Q: How does a small protein grip a surface where greasy side chains and exposed backbone lie among charged groups? That is the problem at this site on a bacterial polymerase nucleotidyl transferase domain-containing protein.

The target sequence is: MKRDEVLAIVAKHQGELQAMGVKSLALFGSVARDEAKPDSDVDFLVEFDDRPIGLFDVSRVRLYLEDVLGCSVDMGSPDSLKPYLRDRVLKEAICAF

The starting design, a helical minibinder of 76 residues, is: SPEARRAFLAAIMEEIFRRIVPNLTEEESRDYQALLRIFKEGRADEATERRFDEIMARGFGSPEAHRRAIYPLLNQ

Predicted starting complex, target first:
């Protein structure tokens, strides 16, 4: 899936994502670099609202993104990245919203 | 499928329990196990999910710590 297609779909669905507790969403990884293969996951950095968002909410967001994008989705946060990857990921990350 | 998704989440909840049980009270541990049974039977509602997330967040120390722990589990 191409980078600009992912960004457009996510922007179209921003309202629903925010209603599920997503404060911000950024694209990174092979899709952000336009190097994705047909079986590549779409990688997102996610920030949630300041409330007790947990497993079930995160799982719903992942499933929602997989449904609207039609491909597998990985989610993380900057502090869940290994330190040696964090700098590279943050440099390439593209804000969807 | 809904059944495959439920089994996947149940496996994650079992792994989470193993990680956090040393930090839980006896009541929280009993609640978690009872709620897990309800979830596996397909009878979990919003209140069940909320109680799970409360116990998990306390067991990990914060909602943020809970989320950090689950990203690798969900990304398989």
């Amino acid at each position: 899936m191409k980078r600009d297609e992912v960004l457009a779909i996510v922007a179209k669905h921003q309202g629903e994502l925010q209603a599920m507790g997503v404060k911000s969403l950024a694209l990174f990884g092979s899709v952000a670099r336009d190097e994705a293969k047909p079986d590549s996951d779409v990688d997102f950095l996610v920030e949630f609202d300041d409330r007790p968002i947990g497993l079930f909410d995160v799982s719903r967001v992942r499933l929602y993104l997989e449904d609207v994008l039609g491909c597998s989705v990985d989610m993380g946060s900057p502090d869940s990245l290994k330190p040696y990857l964090r700098d590279r990921v943050l440099k390439e990350a593209i804000c969807a919203f | 499928s809904p059944e495959a998704r439920r089994a996947f989440l149940a496996a994650i909840m079992e792994e989470i329990f193993r990680r956090i049980v040393p930090n839980l009270t006896e009541e929280e541990s009993r609640d978690y196990q009872a709620l897990l049974r309800i979830f596996k039977e397909g009878r979990a509602d919003e209140a069940t999910e909320r109680r799970f997330d409360e116990i998990m967040a306390r067991g990990f120390g914060s909602p943020e710590a809970h989320r950090r722990a689950i990203y690798p589990l969900l990304n398989q």

A: It has to cover the nonpolar surface while accommodating the polar groups. Here the binder's first three helices gather around target L55 and F56, while its fourth runs past target V58 toward M75 and D79. Every structure and binding effect we discuss is predicted by computation, not measured.

Q: The starting sequence is our working design. What happens with F39→K, in the binder's second helix, where the phenylalanine rests against target F56?

A: Predicted binding is far weaker. The model cannot place this variant with confidence, so its contacts are unknown. Plausibly, a charged, flexible lysine is a poor stand-in for a ring in a nonpolar cluster.

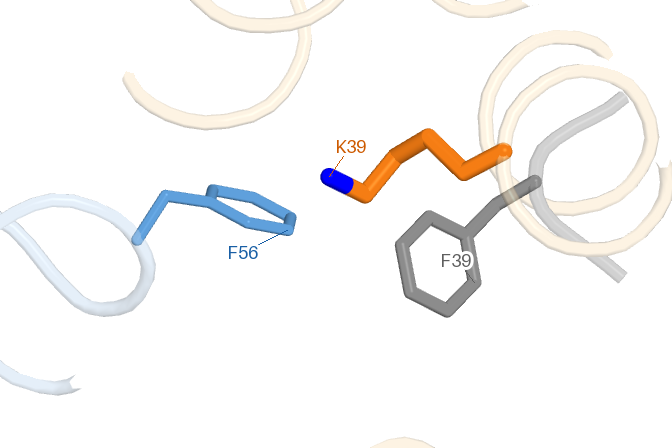
F39→K beside target F56, with the variant laid onto the earlier design's pose, the old side chain gray, the new one orange and the target blue. Only one of the repeated predictions is pictured each time, with dashes for its possible hydrogen bonds; the text goes by what most predictions agree on, which may be fewer bonds.

Q: In the fourth helix, binder R68 touches target D79 and S80 and forms a salt bridge with D79. What does R68→E do?

A: It is inferior by the score. The glutamate puts a negative charge near target D79, so attraction probably turns into repulsion. Binder P63 and H66 also lose packing against the target.

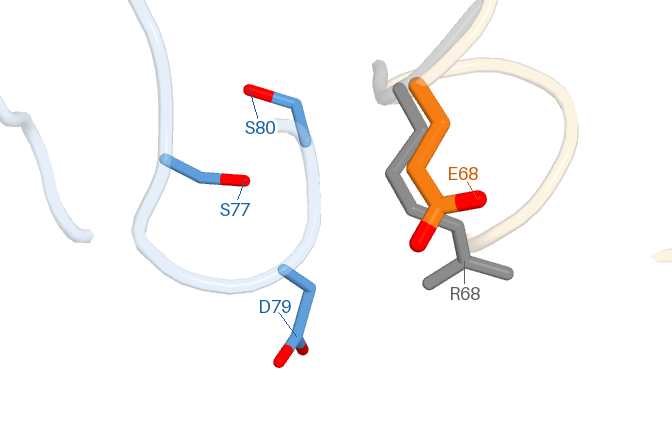
R68→E with target S77, D79 and S80.

Q: Back at the binder ring that meets target F56, how does F39→R fare?

A: It is far inferior by the score, and again no reliable binding arrangement emerges. Both positive side chains fare alike, which suggests that charge is unwelcome here, whether it disrupts the interface or the binder's own fold.

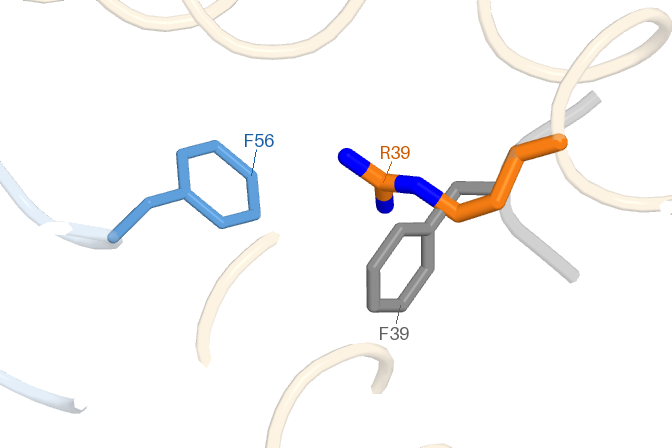
F39→R near target F56, with the variant superimposed on the earlier design's pose.

Q: Binder M13, in the first helix, also lies against target F56. What about M13→Y?

A: That makes predicted binding much weaker. The tyrosine reaches both L55 and F56 on the target, but binder M56 and H66 lose touch with L55. One possible cost is putting a hydroxyl into greasy surroundings without a hydrogen-bond partner.

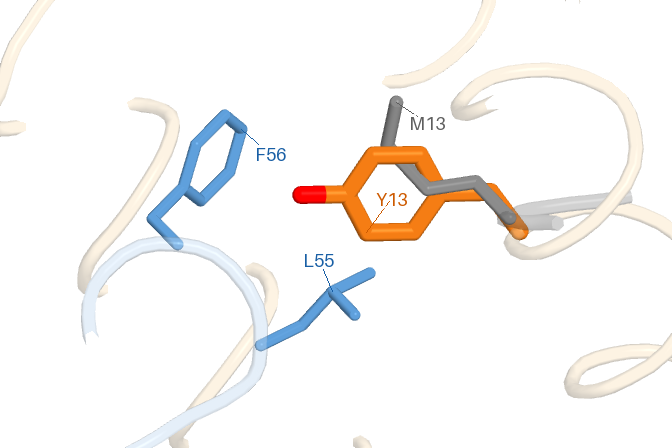
M13→Y with target L55 and F56.

Q: Near the end of the fourth helix, binder N75 touches target D74 and hydrogen-bonds to the backbone of target M75. How does N75→L compare?

A: By the score it is greatly inferior. Leucine contacts both target residues, but the hydrogen bond is gone, and binder R67 comes away from target F48 and V58. Leucine is close to asparagine in size, so the likely problem is covering a polar backbone group with a side chain that cannot bond to it.

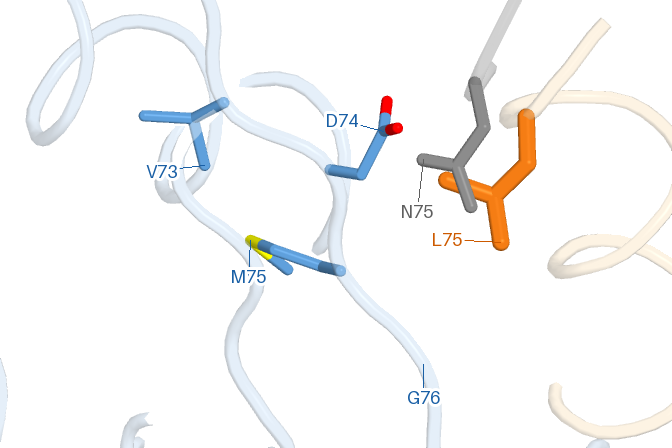
N75→L with target V73, D74, M75 and G76.

Q: Binder I70 sits midway along that helix, against target L55 and V58. What comes of I70→H?

A: Much weaker predicted binding. Histidine keeps those neighbors and adds target G54, while binder P63 leaves target P52 and binder R67 leaves target F48. A flat, polar ring probably fits this aliphatic surface poorly and unsettles the helix.

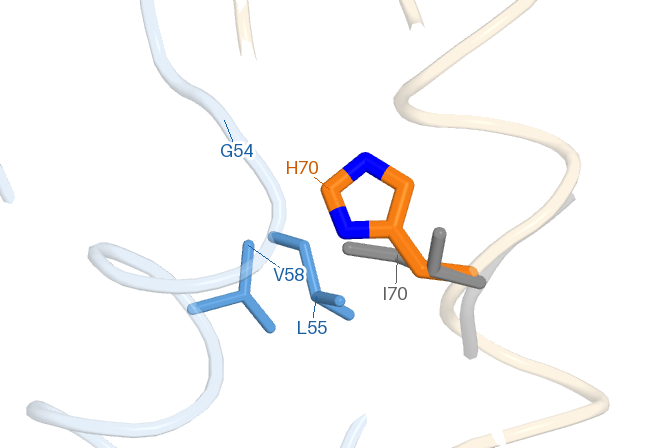
I70→H with target G54, L55 and V58.

Q: In the third helix, binder E49 leans on target F56 and forms a salt bridge with target R60. What is the result of E49→L?

A: The variant is inferior by the score. Leucine still meets F56 but has no charge to offer R60, and the missing ion pair is the likely cost.

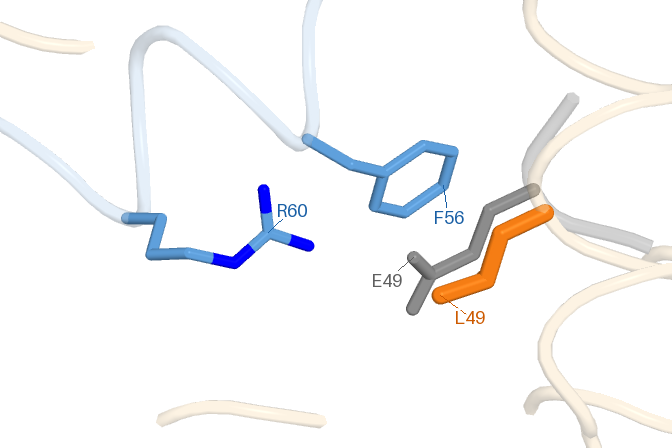
E49→L with target F56 and R60.

Q: And E49→W, putting a large aromatic in place of that same glutamate?

A: Predicted binding is weaker here too. Tryptophan touches target F56 and gains no other partner, so its broad ring apparently cannot make up for the salt bridge.

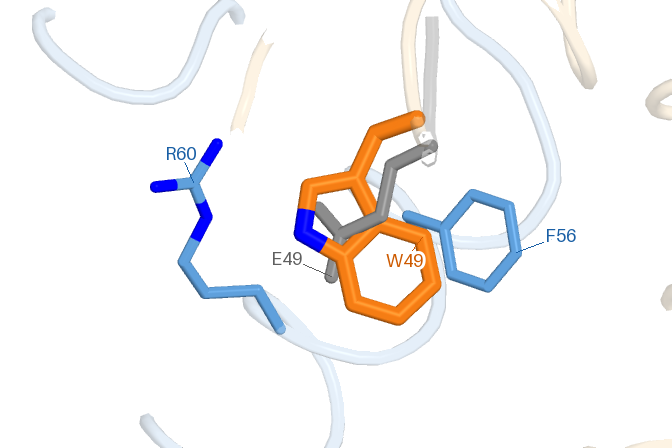
E49→W with target F56 and R60.

Q: Binder F8, in the first helix, only grazes target R62. What does F8→R bring?

A: The score is essentially unchanged. The new arginine lies near the like charge of target R62, and binder I12 loses target L55. Meanwhile, binder R5 gains a salt bridge with target D67, and binder L9 reaches target F56 and S59. These shifts may cancel out. The working design stays as it is.

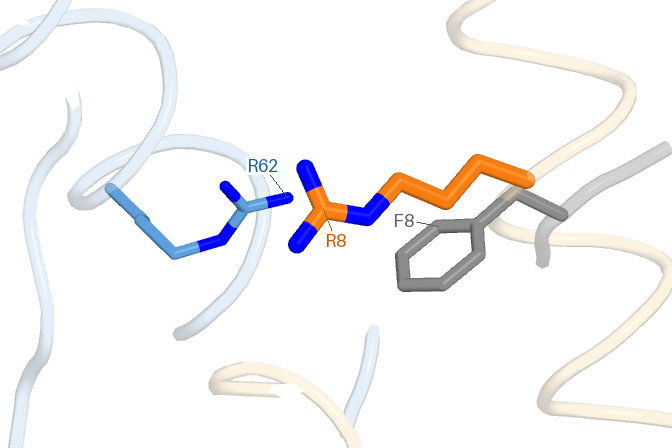
F8→R with target R62.

Q: What about F52→M, in the binder's third helix, where the ring presses on target F56?

A: Predicted binding is about the same, so the substitution is not kept. Methionine maintains the contact, and binder D53 now touches target F56 as well. This position seems to be served by nonpolar bulk, aromatic or not.

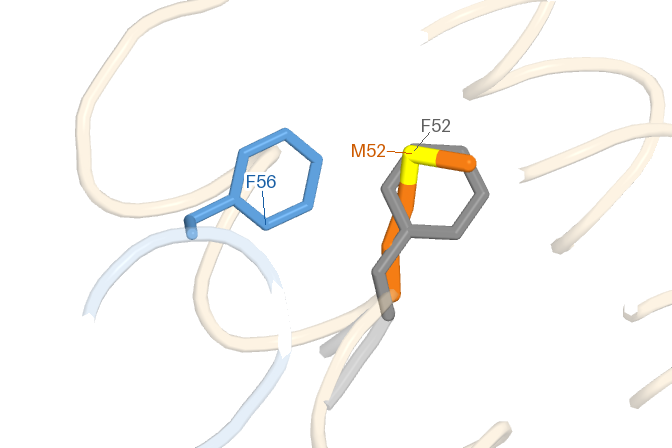
F52→M with target F56.

Q: How does I70→M go, replacing the binder isoleucine that covers target L55 and V58?

A: It comes out inferior by the score, though less so than histidine. Methionine touches target G54, L55 and V58, but binder H66 loses L55 and binder P63 loses target P52. Staying nonpolar probably limits the damage, while isoleucine's compact, branched shape seems to fit better than either replacement.

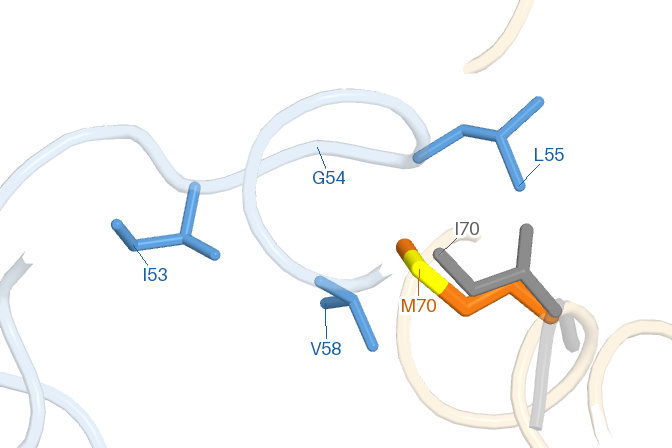
I70→M with target I53, G54, L55 and V58.

Q: What does R68→Y do to the binder, given the arginine's contacts with target D79 and S80?

A: It leaves predicted binding weaker. Tyrosine keeps only S80, and binder P63 and H66 again lose packing. Since a neutral replacement suffers as well as an acidic one, the salt bridge itself probably matters.

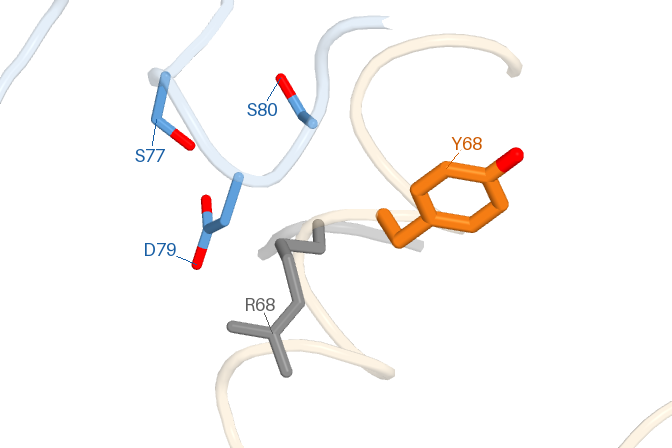
R68→Y with target S77, D79 and S80.

Q: This round has E49→V, a small branched residue at the binder position that meets target F56 and R60. Where does it land?

A: It is inferior to the working design by the score. Valine retains F56, but binder D53 loses its contact with target G54 and its hydrogen bond to the backbone of target L55. All three replacements give up the salt bridge to R60, making that the simplest shared explanation.

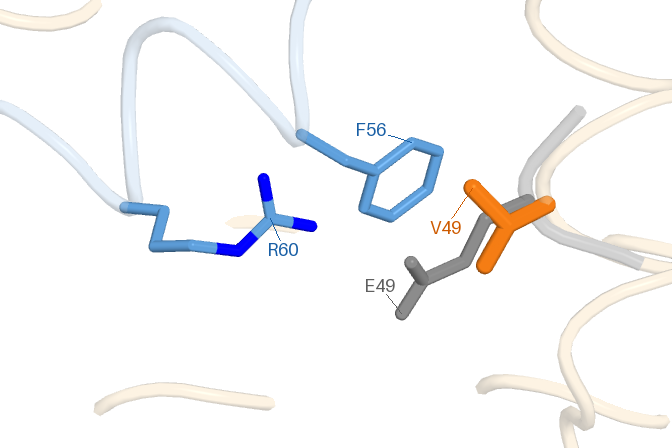
E49→V with target F56 and R60.

Q: Binder Y71, in the fourth helix, spreads across target V46, V58, M75 and G76. What follows from Y71→M?

A: Weaker predicted binding. Methionine holds on to target V46 and M75 and finds F48, but gives up V58 and G76. Binder R67 loses target V58 too. A slender chain probably cannot cover this patch as a broad ring does.

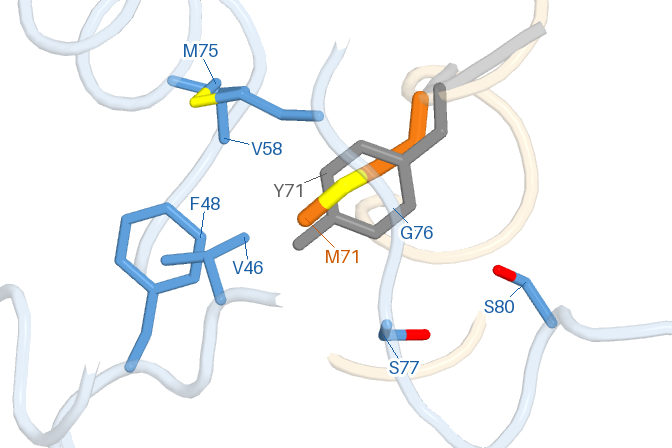
Y71→M with target V46, F48, V58, M75, G76, S77 and S80.

Q: In the first helix, binder I12 nestles against target L55. How does I12→L turn out?

A: It is far inferior by the score. Leucine hardly reaches L55, and binder H66 and P63 lose their packing on target L55 and P52, respectively. The two side chains are isomers, so the position of the branch appears to be critical to the fit.

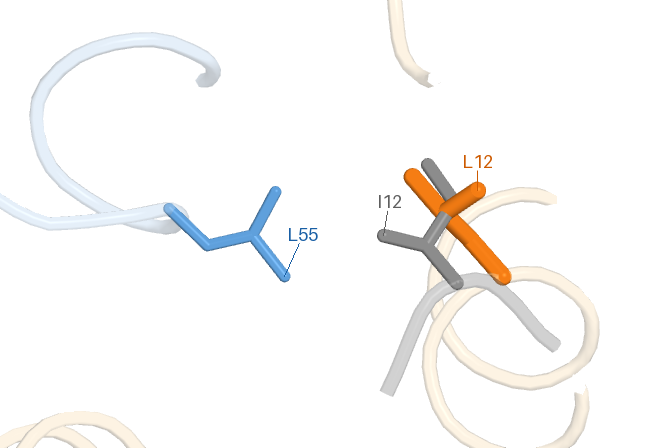
I12→L with target L55.

Q: Binder P63, at the start of the fourth helix, touches target P52. What is the effect of P63→Y?

A: Predicted binding is stronger, and this variant becomes the working design. Tyrosine contacts both P52 and I53 in the target's loop, and binder H66 gains a hydrogen bond to the backbone of target L55. The larger ring likely covers nonpolar surface that proline cannot reach.

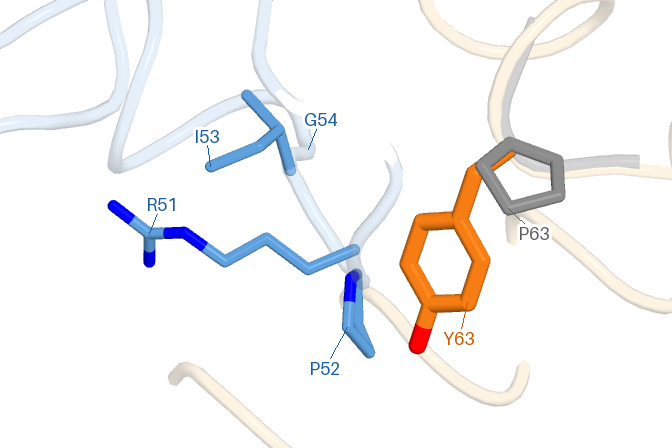
P63→Y with target R51, P52, I53 and G54.

Q: With Y63 now in the binder, what about M13→F, where the methionine meets target F56?

A: The score hardly moves, and methionine stays. Phenylalanine touches target L55 and F56, while binder I12 and L74 lose L55, perhaps an even exchange. A ring is tolerated here, which points to the hydroxyl as tyrosine's problem, although that round used the earlier working design.

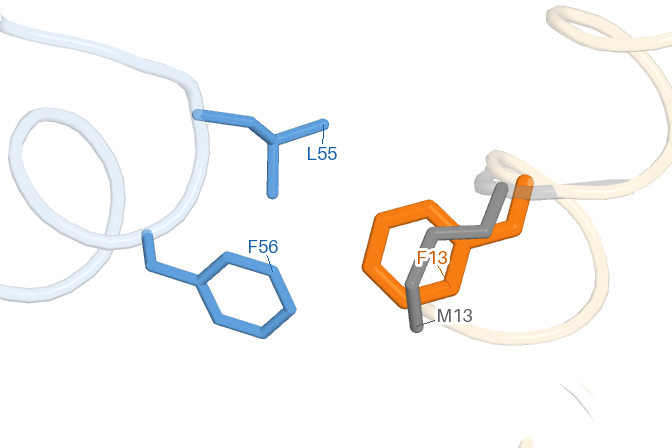
M13→F with target L55 and F56.

Q: Binder Y63 lies over target P52 and I53. How does Y63→T compare?

A: Threonine is inferior by the score, so tyrosine remains. The smaller residue touches only P52, and binder H66 loses its hydrogen bond, though binder L9 and L74 pick up contacts. Like proline, threonine seems too short to reach target I53.

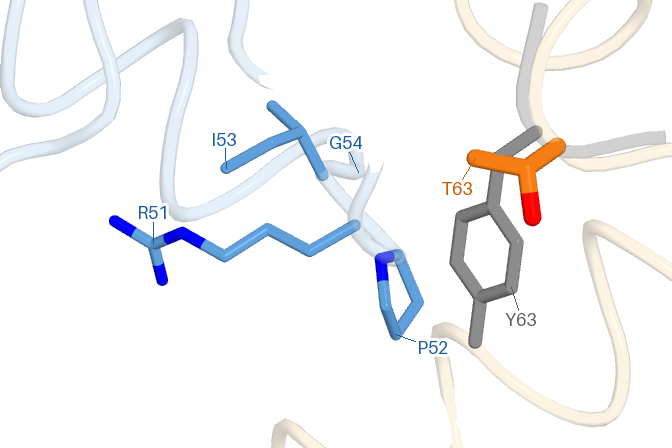
Y63→T with target R51, P52, I53 and G54.

Q: Binder I16, in the first helix, just brushes target L55. What happens with I16→L?

A: It is superior by the score and joins the working design. Leucine itself still makes only a glancing contact. Around it, binder L9 and F52 gain target L55 and binder I70 gains target G54, while binder M56 loses L55 and binder H66 loses G54 and its hydrogen bond. The contacts give no clear explanation, though better packing within the binder is possible.

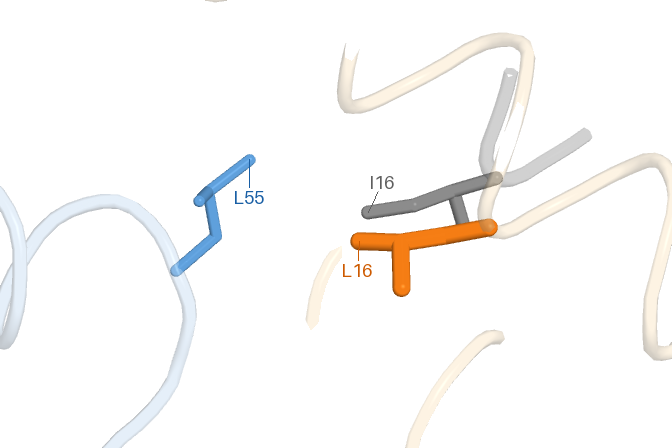
I16→L with target L55.

Q: Which design is best overall?

A: The one carrying I16→L/P63→Y. Its predicted binding is far stronger than that of the starting design, and its interface is modelled with confidence.

Its sequence is: SPEARRAFLAAIMEELFRRIVPNLTEEESRDYQALLRIFKEGRADEATERRFDEIMARGFGSYEAHRRAIYPLLNQ

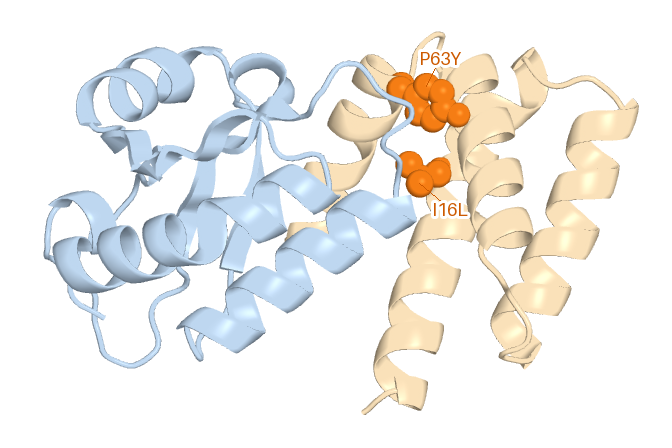
The final complex, with the target pale blue, the binder pale orange and the side chains that differ from the start as orange spheres.

Q: So what does this target want from a binder?

A: The predictions favor a closely fitted nonpolar cover for target L55, F56 and V58. In the binder, that means isoleucine at 12 and 70, phenylalanine at 39, and leucine at 16 just beside the interface. Positions 13 and 52 accept either methionine or phenylalanine. Tyrosine is favored at binder 63, over target P52 and I53, and at binder 71, over the patch around target V46 and M75.

Around that core, the predictions favor matched polar partners: binder E49 for target R60, binder R68 for target D79, and binder N75 for the backbone of target M75. They argue against trading those for greasy side chains, putting an acid beside target D79, bringing charge or polar rings into the nonpolar cluster, or shrinking either tyrosine. Even isoleucine and leucine are not interchangeable, since the same swap strengthens predicted binding at binder position 16 and greatly weakens it at 12.